# Design review: a nanobody against a mycobacterial SCP2 domain-containing protein

The starting design was a nanobody (VHH) that could not be placed with confidence on its target, an SCP2 domain-containing protein from Mycobacterium. All structures and binding outcomes here were computed rather than measured.

Target sequence: MTQTYPFLSEQWFGAVKDLLADGEPELPEPLRGLVVNVNVTDVGVQTTYRGCWFEPGFSDDAEAALTTTSQLAYDVMIEKNLALGVRAIATGKAKLKGDKTKMMKLRAVRPTAAQEAFEQCVREVTRL

Starting design: QVQLQESGGGLEQPGGSLRLSCATSGVILDVLMKGWYRQAPGKQRELVATFILGGLIEYADFVEGRFTISRDNAKNTVYLQMNGLRPEDTAVYYCHAFGVPRGSSELDNYWGQGTQVTVSS

This is the structural model for those sequences.
Amino acid sequence: MTQTYPFLSEQWFGAVKDLLADGEPELPEPLRGLVVNVNVTDVGVQTTYRGCWFEPGFSDDAEAALTTTSQLAYDVMIEKNLALGVRAIATGKAKLKGDKTKMMKLRAVRPTAAQEAFEQCVREVTRL
Amino acid sequence: QVQLQESGGGLEQPGGSLRLSCATSGVILDVLMKGWYRQAPGKQRELVATFILGGLIEYADFVEGRFTISRDNAKNTVYLQMNGLRPEDTAVYYCHAFGVPRGSSELDNYWGQGTQVTVSS
């Protein structure tokens, strides 16, 4: 069993960085260059989402901002429960700023094989 | 302009049934959710049942198989069949849509004015 790290911990970000060491996964065109700042309020973490991975801290180049909790971020972004994410934004449990139509259309983008493999590796090193 | 109009509420006995209807006027181009919420006095508005991400259906746990959501896309109408009604189902029931209206880049929530459902104790 691969060692796991708490979601959004320093150790977890380190593990994600190690997975990126051989290069960024090739992403579908709509995800290339995507920069979203994610504020995770219950654990006080600021992170940047770049299409299928997370980096610590905010980026000045972000085109959108998401405010959420750690459980909701895990369920939606790691476990890919998209319906929960739509419901969370609709009810205000998560807040999305920026071009919301563009962000919601990303749900229809088919992942590449490289993206799927990378995301599976991230899930395998992630625990709550 | 998107408008939602509910009908079908009323007073019922425990174990009874009601069918709620919601007609939508106006156009929502990317409908992410369309369904029903309810709000009892002193409580927060809560999901009852919704179509989500097109054809998926979600029910709240308290529905326990008693309610069925359906739709008639030709009439732009969503329904809630409520069977086995209980006093705790007493609330205002709101039709809800979440999506992008024609001519907008913004996601928004649309709510009807609500229809009262009362189940005698």
């Amino acid at each position: 069993m691969t060692q796991t790290y708490p979601f959004l911990s320093e150790q977890w970000f380190g593990a994600v960085k190690d997975l990126l060491a051989d290069g960024e996964p090739e992403l579908p065109e709509p995800l290339r260059g995507l920069v979203v700042n994610v504020n995770v309020t219950d654990v006080g973490v600021q992170t940047t989402y770049r299409g299928c991975w997370f980096e610590p801290g905010f980026s000045d180049d972000a085109e959108a901002a998401l405010t959420t909790t750690s459980q909701l971020a895990y369920d939606v972004m790691i476990e890919k429960n998209l319906a929960l994410g739509v419901r969370a934004i609709a009810t205000g449990k998560a807040k999305l700023k920026g071009d919301k139509t563009k962000m919601m259309k990303l749900r229809a983008v088919r992942p590449t094989a490289a993206q799927e493999a990378f995301e599976q590796c991230v899930r395998e090193v992630t625990r709550l | 302009q998107v408008q939602l109009q509910e009908s079908g509420g009323g007073l019922e006995q425990p174990g009874g049934s009601l069918r709620l209807s919601c007609a939508t006027s106006g156009v929502i181009l990317d409908v992410l959710m369309k369904g029903w919420y309810r709000q009892a006095p002193g409580k927060q508005r809560e999901l009852v049942a919704t179509f989500i991400l097109g054809g998926l259906i979600e029910y709240a746990d308290f529905v326990e198989g008693r309610f069925t959501i359906s739709r008639d896309n030709a009439k732009n109408t969503v329904y809630l069949q409520m069977n086995g009604l209980r006093p705790e189902d007493t609330a205002v029931y709101y039709c809800h849509a979440f999506g992008v209206p024609r001519g907008s880049s913004e996601l928004d929530n649309y709510w009807g004015q609500g229809t009262q459902v009362t189940v005698s104790s």

Each step was made on the parent sequence, meaning the best design up to that point. Numbering is sequential along each chain and follows no antibody scheme.

## Step 1: V100L and E106D

Together, V100L and E106D likely favored complex formation. The nanobody now took a defined pose, with its CDR3 residue L100 resting against target T101 and its D106 forming a salt bridge with target K100. Neither swap could be credited alone, and both entered the parent sequence.

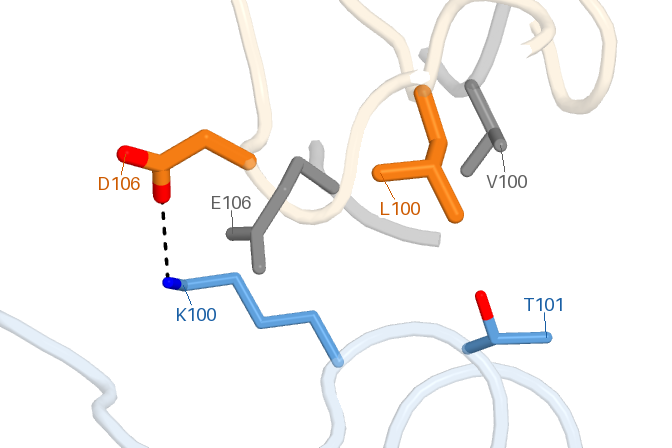
V100L and E106D beside target K100 and T101, with old side chains gray, new ones orange and target residues blue. These views use one predicted model apiece and draw its polar contacts as dashes; the text counts only contacts that most of the models share.

## Step 2: F98Y

Checked in silico, F98Y looked like a major downgrade. In CDR3, F98 had nestled against target V86, I89 and A90, whereas the variant had no reliable pose. That nonpolar patch probably offered tyrosine's added hydroxyl too little room or no hydrogen-bond partner. F98 stayed.

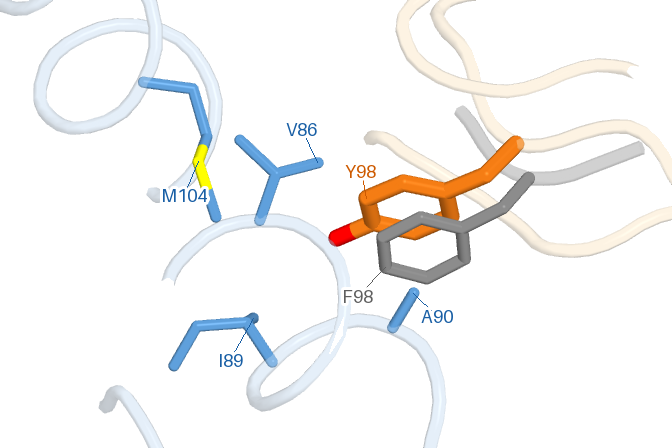
F98Y with target V86, I89, A90 and M104.

## Step 3: S105R

For the S105R variant, predicted binding persisted about unchanged. Serine and arginine at this CDR3 position both only grazed target K100, so the longer, charged side chain found no new partner. The swap was not kept.

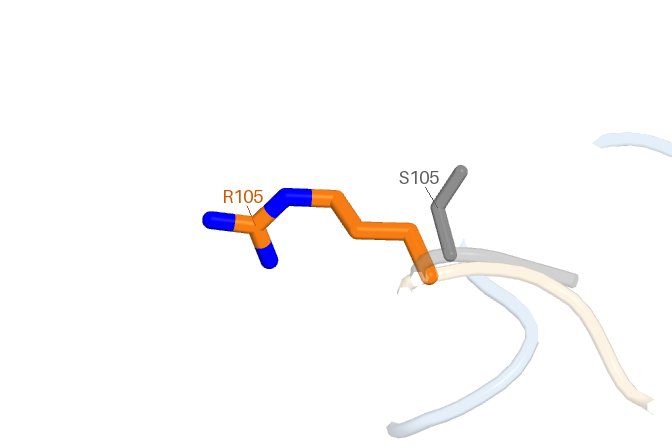
S105R, with no target residue near enough to draw.

## Step 4: M33V

In the M33V variant, predicted recognition of the target was far poorer than in the parent sequence. M33 in CDR1 had lain against target V86 and R87, and with valine the pose became uncertain. The short, branched side chain may have lacked methionine's reach, and M33 was retained.

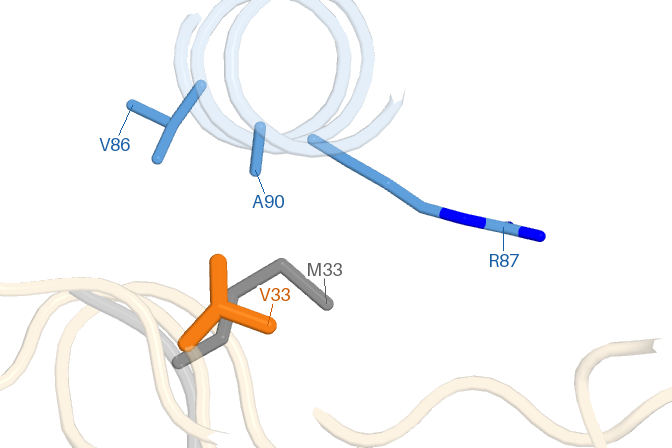
M33V with target V86, R87 and A90.

## Step 5: N109D

N109D was predicted to strongly disfavor complex formation and was dropped. N109 in CDR3 had hydrogen-bonded to the backbone of target A90, but the variant could not be placed reliably. Aspartate resembles asparagine in shape yet cannot ordinarily donate a hydrogen bond, so it probably made a poor partner for a backbone carbonyl.

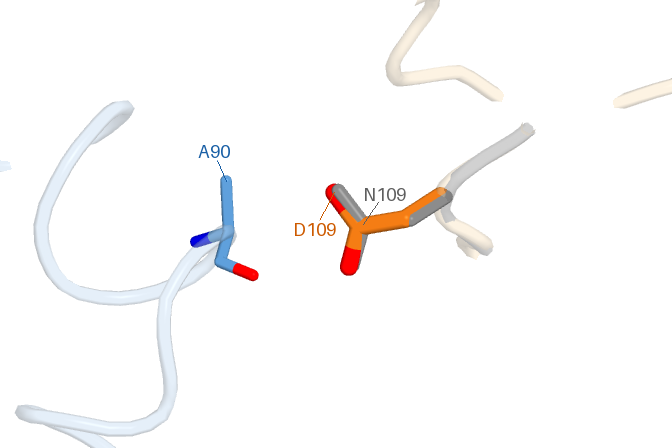
N109D laid onto the parent's pose, beside target A90.

## Step 6: I52Y and N109Q

In silico, I52Y with N109Q looked like a severe downgrade. In the parent, CDR2 residue I52 had contacted target A83, V86 and R87, while binder N109 held the backbone of target A90. No dependable pose survived the two swaps. Tyrosine's bulk, glutamine's extra length or both could have been responsible, and neither was kept.

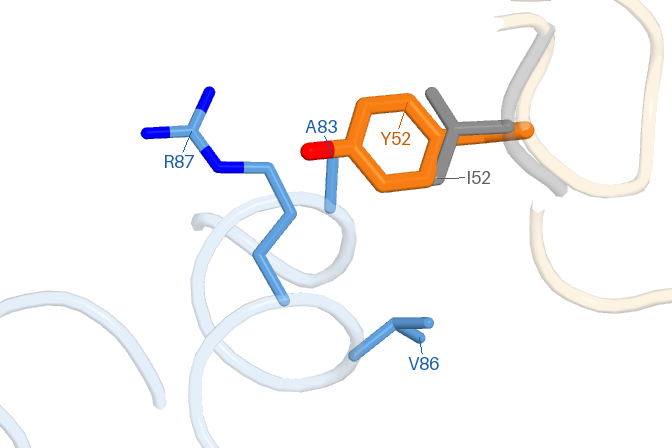
I52Y laid onto the parent's pose, with target A83, V86 and R87.

## Step 7: L107K

For the L107K variant, modelled binding deteriorated sharply. L107 in CDR3 had leaned on target K100, and lysine left the nanobody without a settled pose. Trading a nonpolar contact for a positive charge beside a target lysine plausibly caused repulsion. The leucine remained.

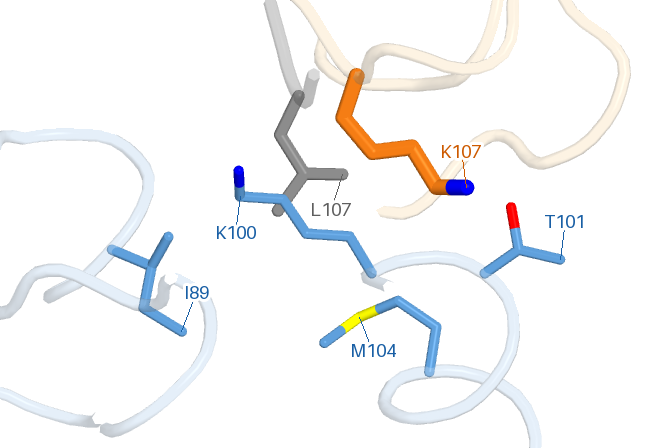
L107K laid onto the parent's pose, with target I89, K100, T101 and M104.

## Step 8: G55D

In the G55D variant, computed recognition of the target improved over the parent sequence, and the swap was carried forward. Neither residue at this CDR2 position touched the target consistently, so contacts did not explain the gain. An effect on loop shape or a longer-range attraction to the site's basic residues was possible.

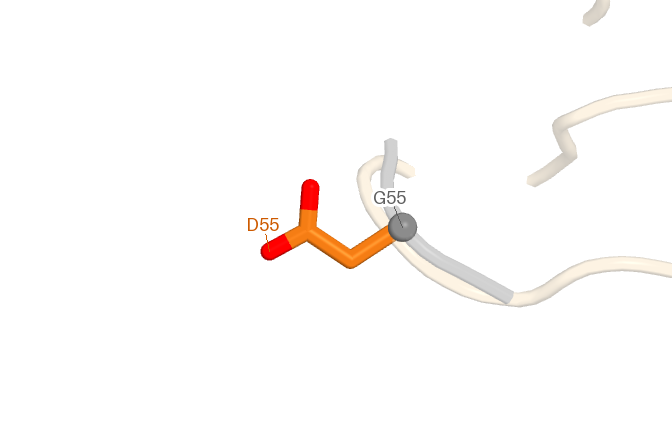
G55D, with no target residue near enough to draw.

## Step 9: L107R

L107R likely disfavored complex formation by a wide margin and was discarded. Binder L107 had by now been touching target M104 as well as K100, and arginine gave no trustworthy pose. As with lysine, the result suggested that positive charge was unwelcome against this partly nonpolar, partly basic surface.

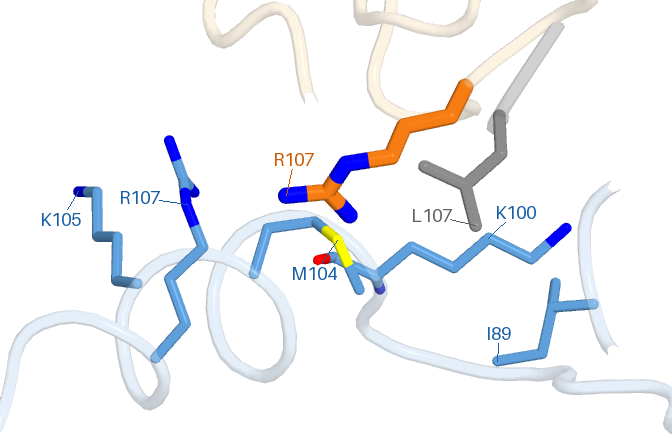
L107R laid onto the parent's pose, with target I89, K100, M104, K105 and R107.

## Step 10: L100M and L107M

Checked in silico, L100M with L107M looked like a wash. Binder M100 still met target T101, and binder M107 still met target K100 and M104. Flexible, nonpolar methionines apparently stood in for the leucines, at least as a pair. The parent sequence was unchanged.

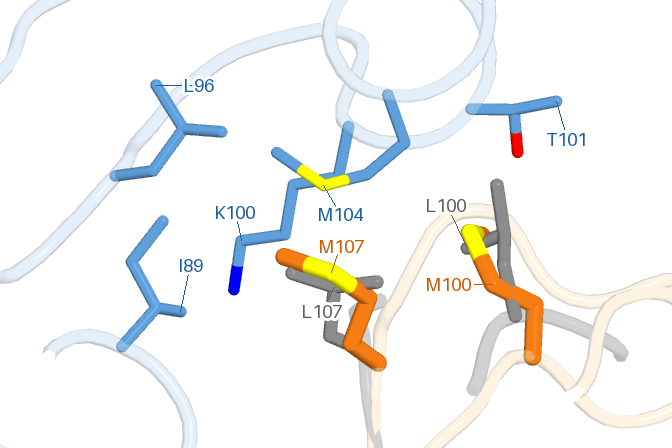
L100M and L107M with target I89, L96, K100, T101 and M104.

## Step 11: L53K and L100V

With L53K and L100V, predicted binding deteriorated greatly, and no clear pose remained. L53 in CDR2 had fitted against target L82, A83, V86 and R107, where lysine would bring charge to a mostly nonpolar patch beside an arginine. L100V shortened the binder side chain that reached target T101. Either swap could have done the damage, and both were dropped.

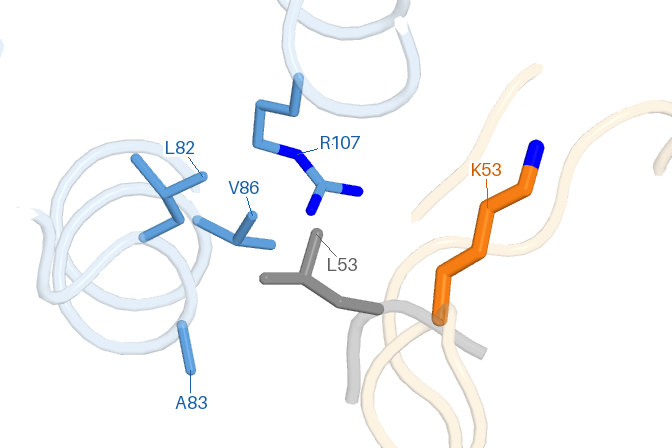
L53K with target L82, A83, V86 and R107.

## Step 12: V31S

In the V31S variant, predicted recognition was better than in the parent sequence, and the swap was adopted. V31 in CDR1 had made no lasting contact, whereas S31 formed a backbone hydrogen bond with target R107.

Packing shifted elsewhere too. Binder L32 and L107 both gained target M103, binder L53 gained target L106, and binder L107 let go of target M104. The smaller, polar serine may have allowed the loops to settle more snugly.

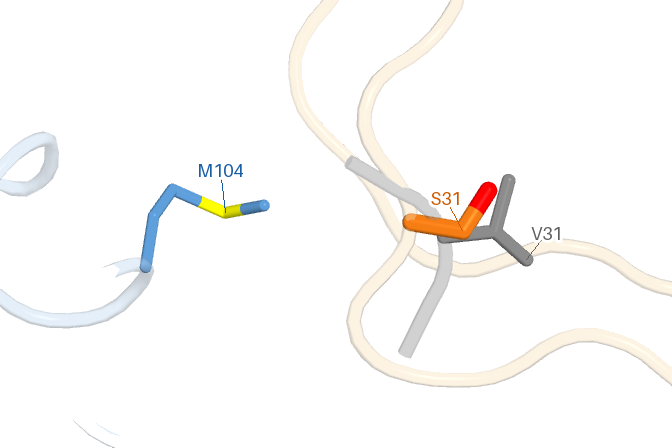
V31S with target M104.

## Step 13: D106S

D106S likely left complex formation about unaffected and was not kept. By this stage binder D106 only brushed target K100, and serine made no regular contact. The salt bridge seen in step 1 therefore seemed dispensable in this parent.

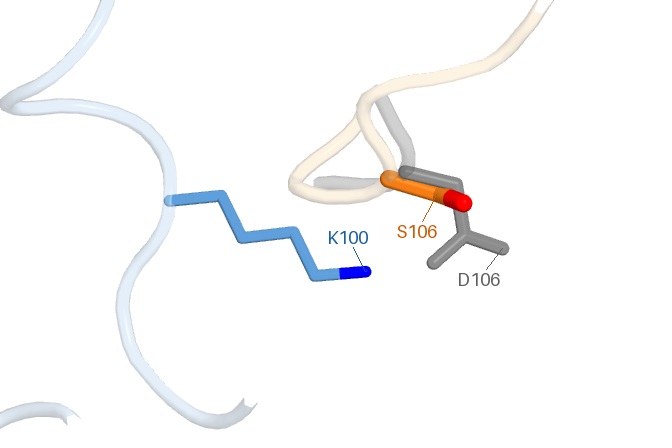
D106S with target K100.

## Step 14: D30S

In silico, D30S looked like a downgrade. D30 in CDR1 had only skimmed target M104 and R107, while serine packed against M104. However, the three packing contacts gained in step 12 disappeared, and binder L107 returned to target M104. Aspartate may have steadied the better arrangement through attraction to target R107, and it stayed.

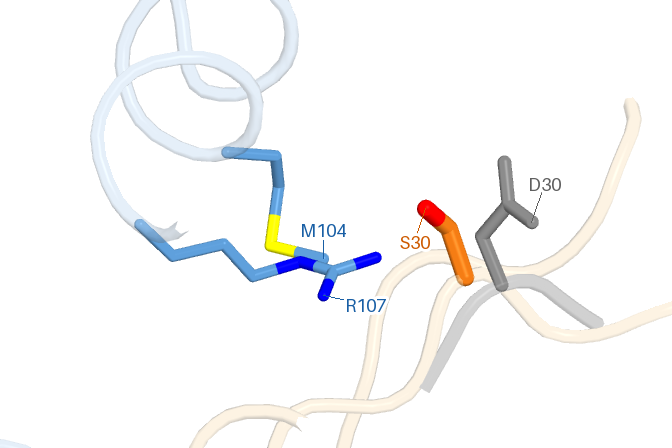
D30S with target M104 and R107.

## Step 15: S105R

For S105R on the updated parent sequence, expected binding again stayed about the same. Serine had lightly touched target K100, and arginine added only a glancing contact with target T101. The position appeared peripheral, and serine was retained.

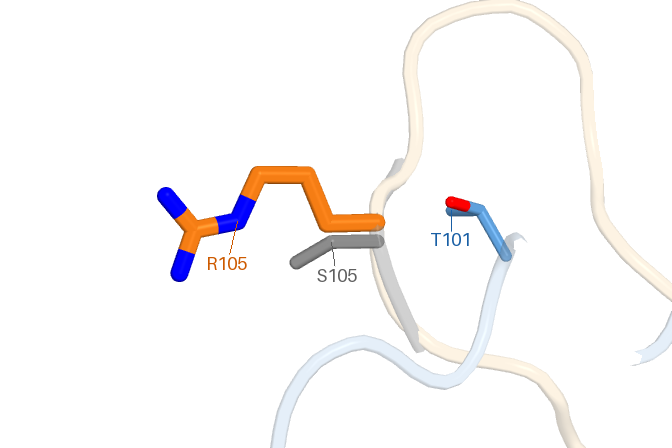
S105R with target T101.

## Step 16: N109F

In the N109F variant, modelled recognition was far poorer than in the parent sequence. Phenylalanine gave up the hydrogen bond to the backbone of target A90 and lay against target A90, T91 and G92. Binder Y37 also reached target T91, and binder H96 both packed against target A90 and hydrogen-bonded to its backbone. These additions apparently did not make up for losing asparagine, and the swap was rejected.

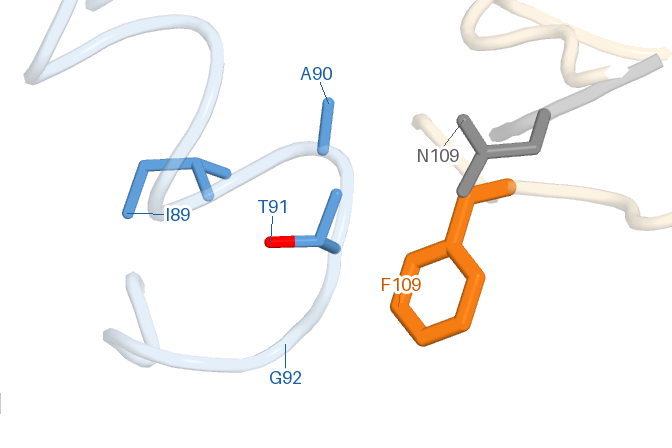
N109F with target I89, A90, T91 and G92.

## The design with V31S, G55D, V100L and E106D

The best design came from step 12 and carried these four swaps. It was predicted to bind far better than the starting design, with a confidently modelled interface.

Final design: QVQLQESGGGLEQPGGSLRLSCATSGVILDSLMKGWYRQAPGKQRELVATFILGDLIEYADFVEGRFTISRDNAKNTVYLQMNGLRPEDTAVYYCHAFGLPRGSSDLDNYWGQGTQVTVSS

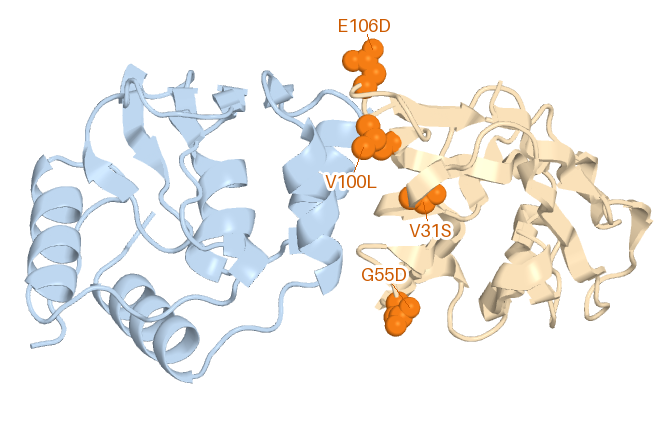
The whole final complex, with the target pale blue, the binder pale orange and side chains that differ from the start as orange spheres.

## What the predictions favored

The predictions favored nonpolar side chains across a helical site bearing several basic residues. Binder L32, M33, I52, L53 and F98 converged on target V86, with F98 extending to target I89 and A90. Binder L100 covered target T101 and M104, and binder L107 covered target K100 and M103. Position 33 preferred long methionine to valine, position 98 preferred a ring without a hydroxyl, and positions 100 and 107 accepted paired leucines or methionines. Evidence at positions 52, 53 and 100 came only from double swaps, and L32 was never varied.

Among the binder's polar residues, the predictions favored asparagine at 109 for the backbone of target A90, small serine at 31 near target R107, and aspartate at 30 and 55 despite little or no direct contact. Binder E58 formed a salt bridge with target R87 but went untested, while positions 105 and 106 tolerated change.

The clearest things to avoid in the binder, by these predictions, were positive charge at 107, a hydroxyl on the ring at 98, a short branched residue at 33, and loss of the asparagine at 109, even in exchange for more packing.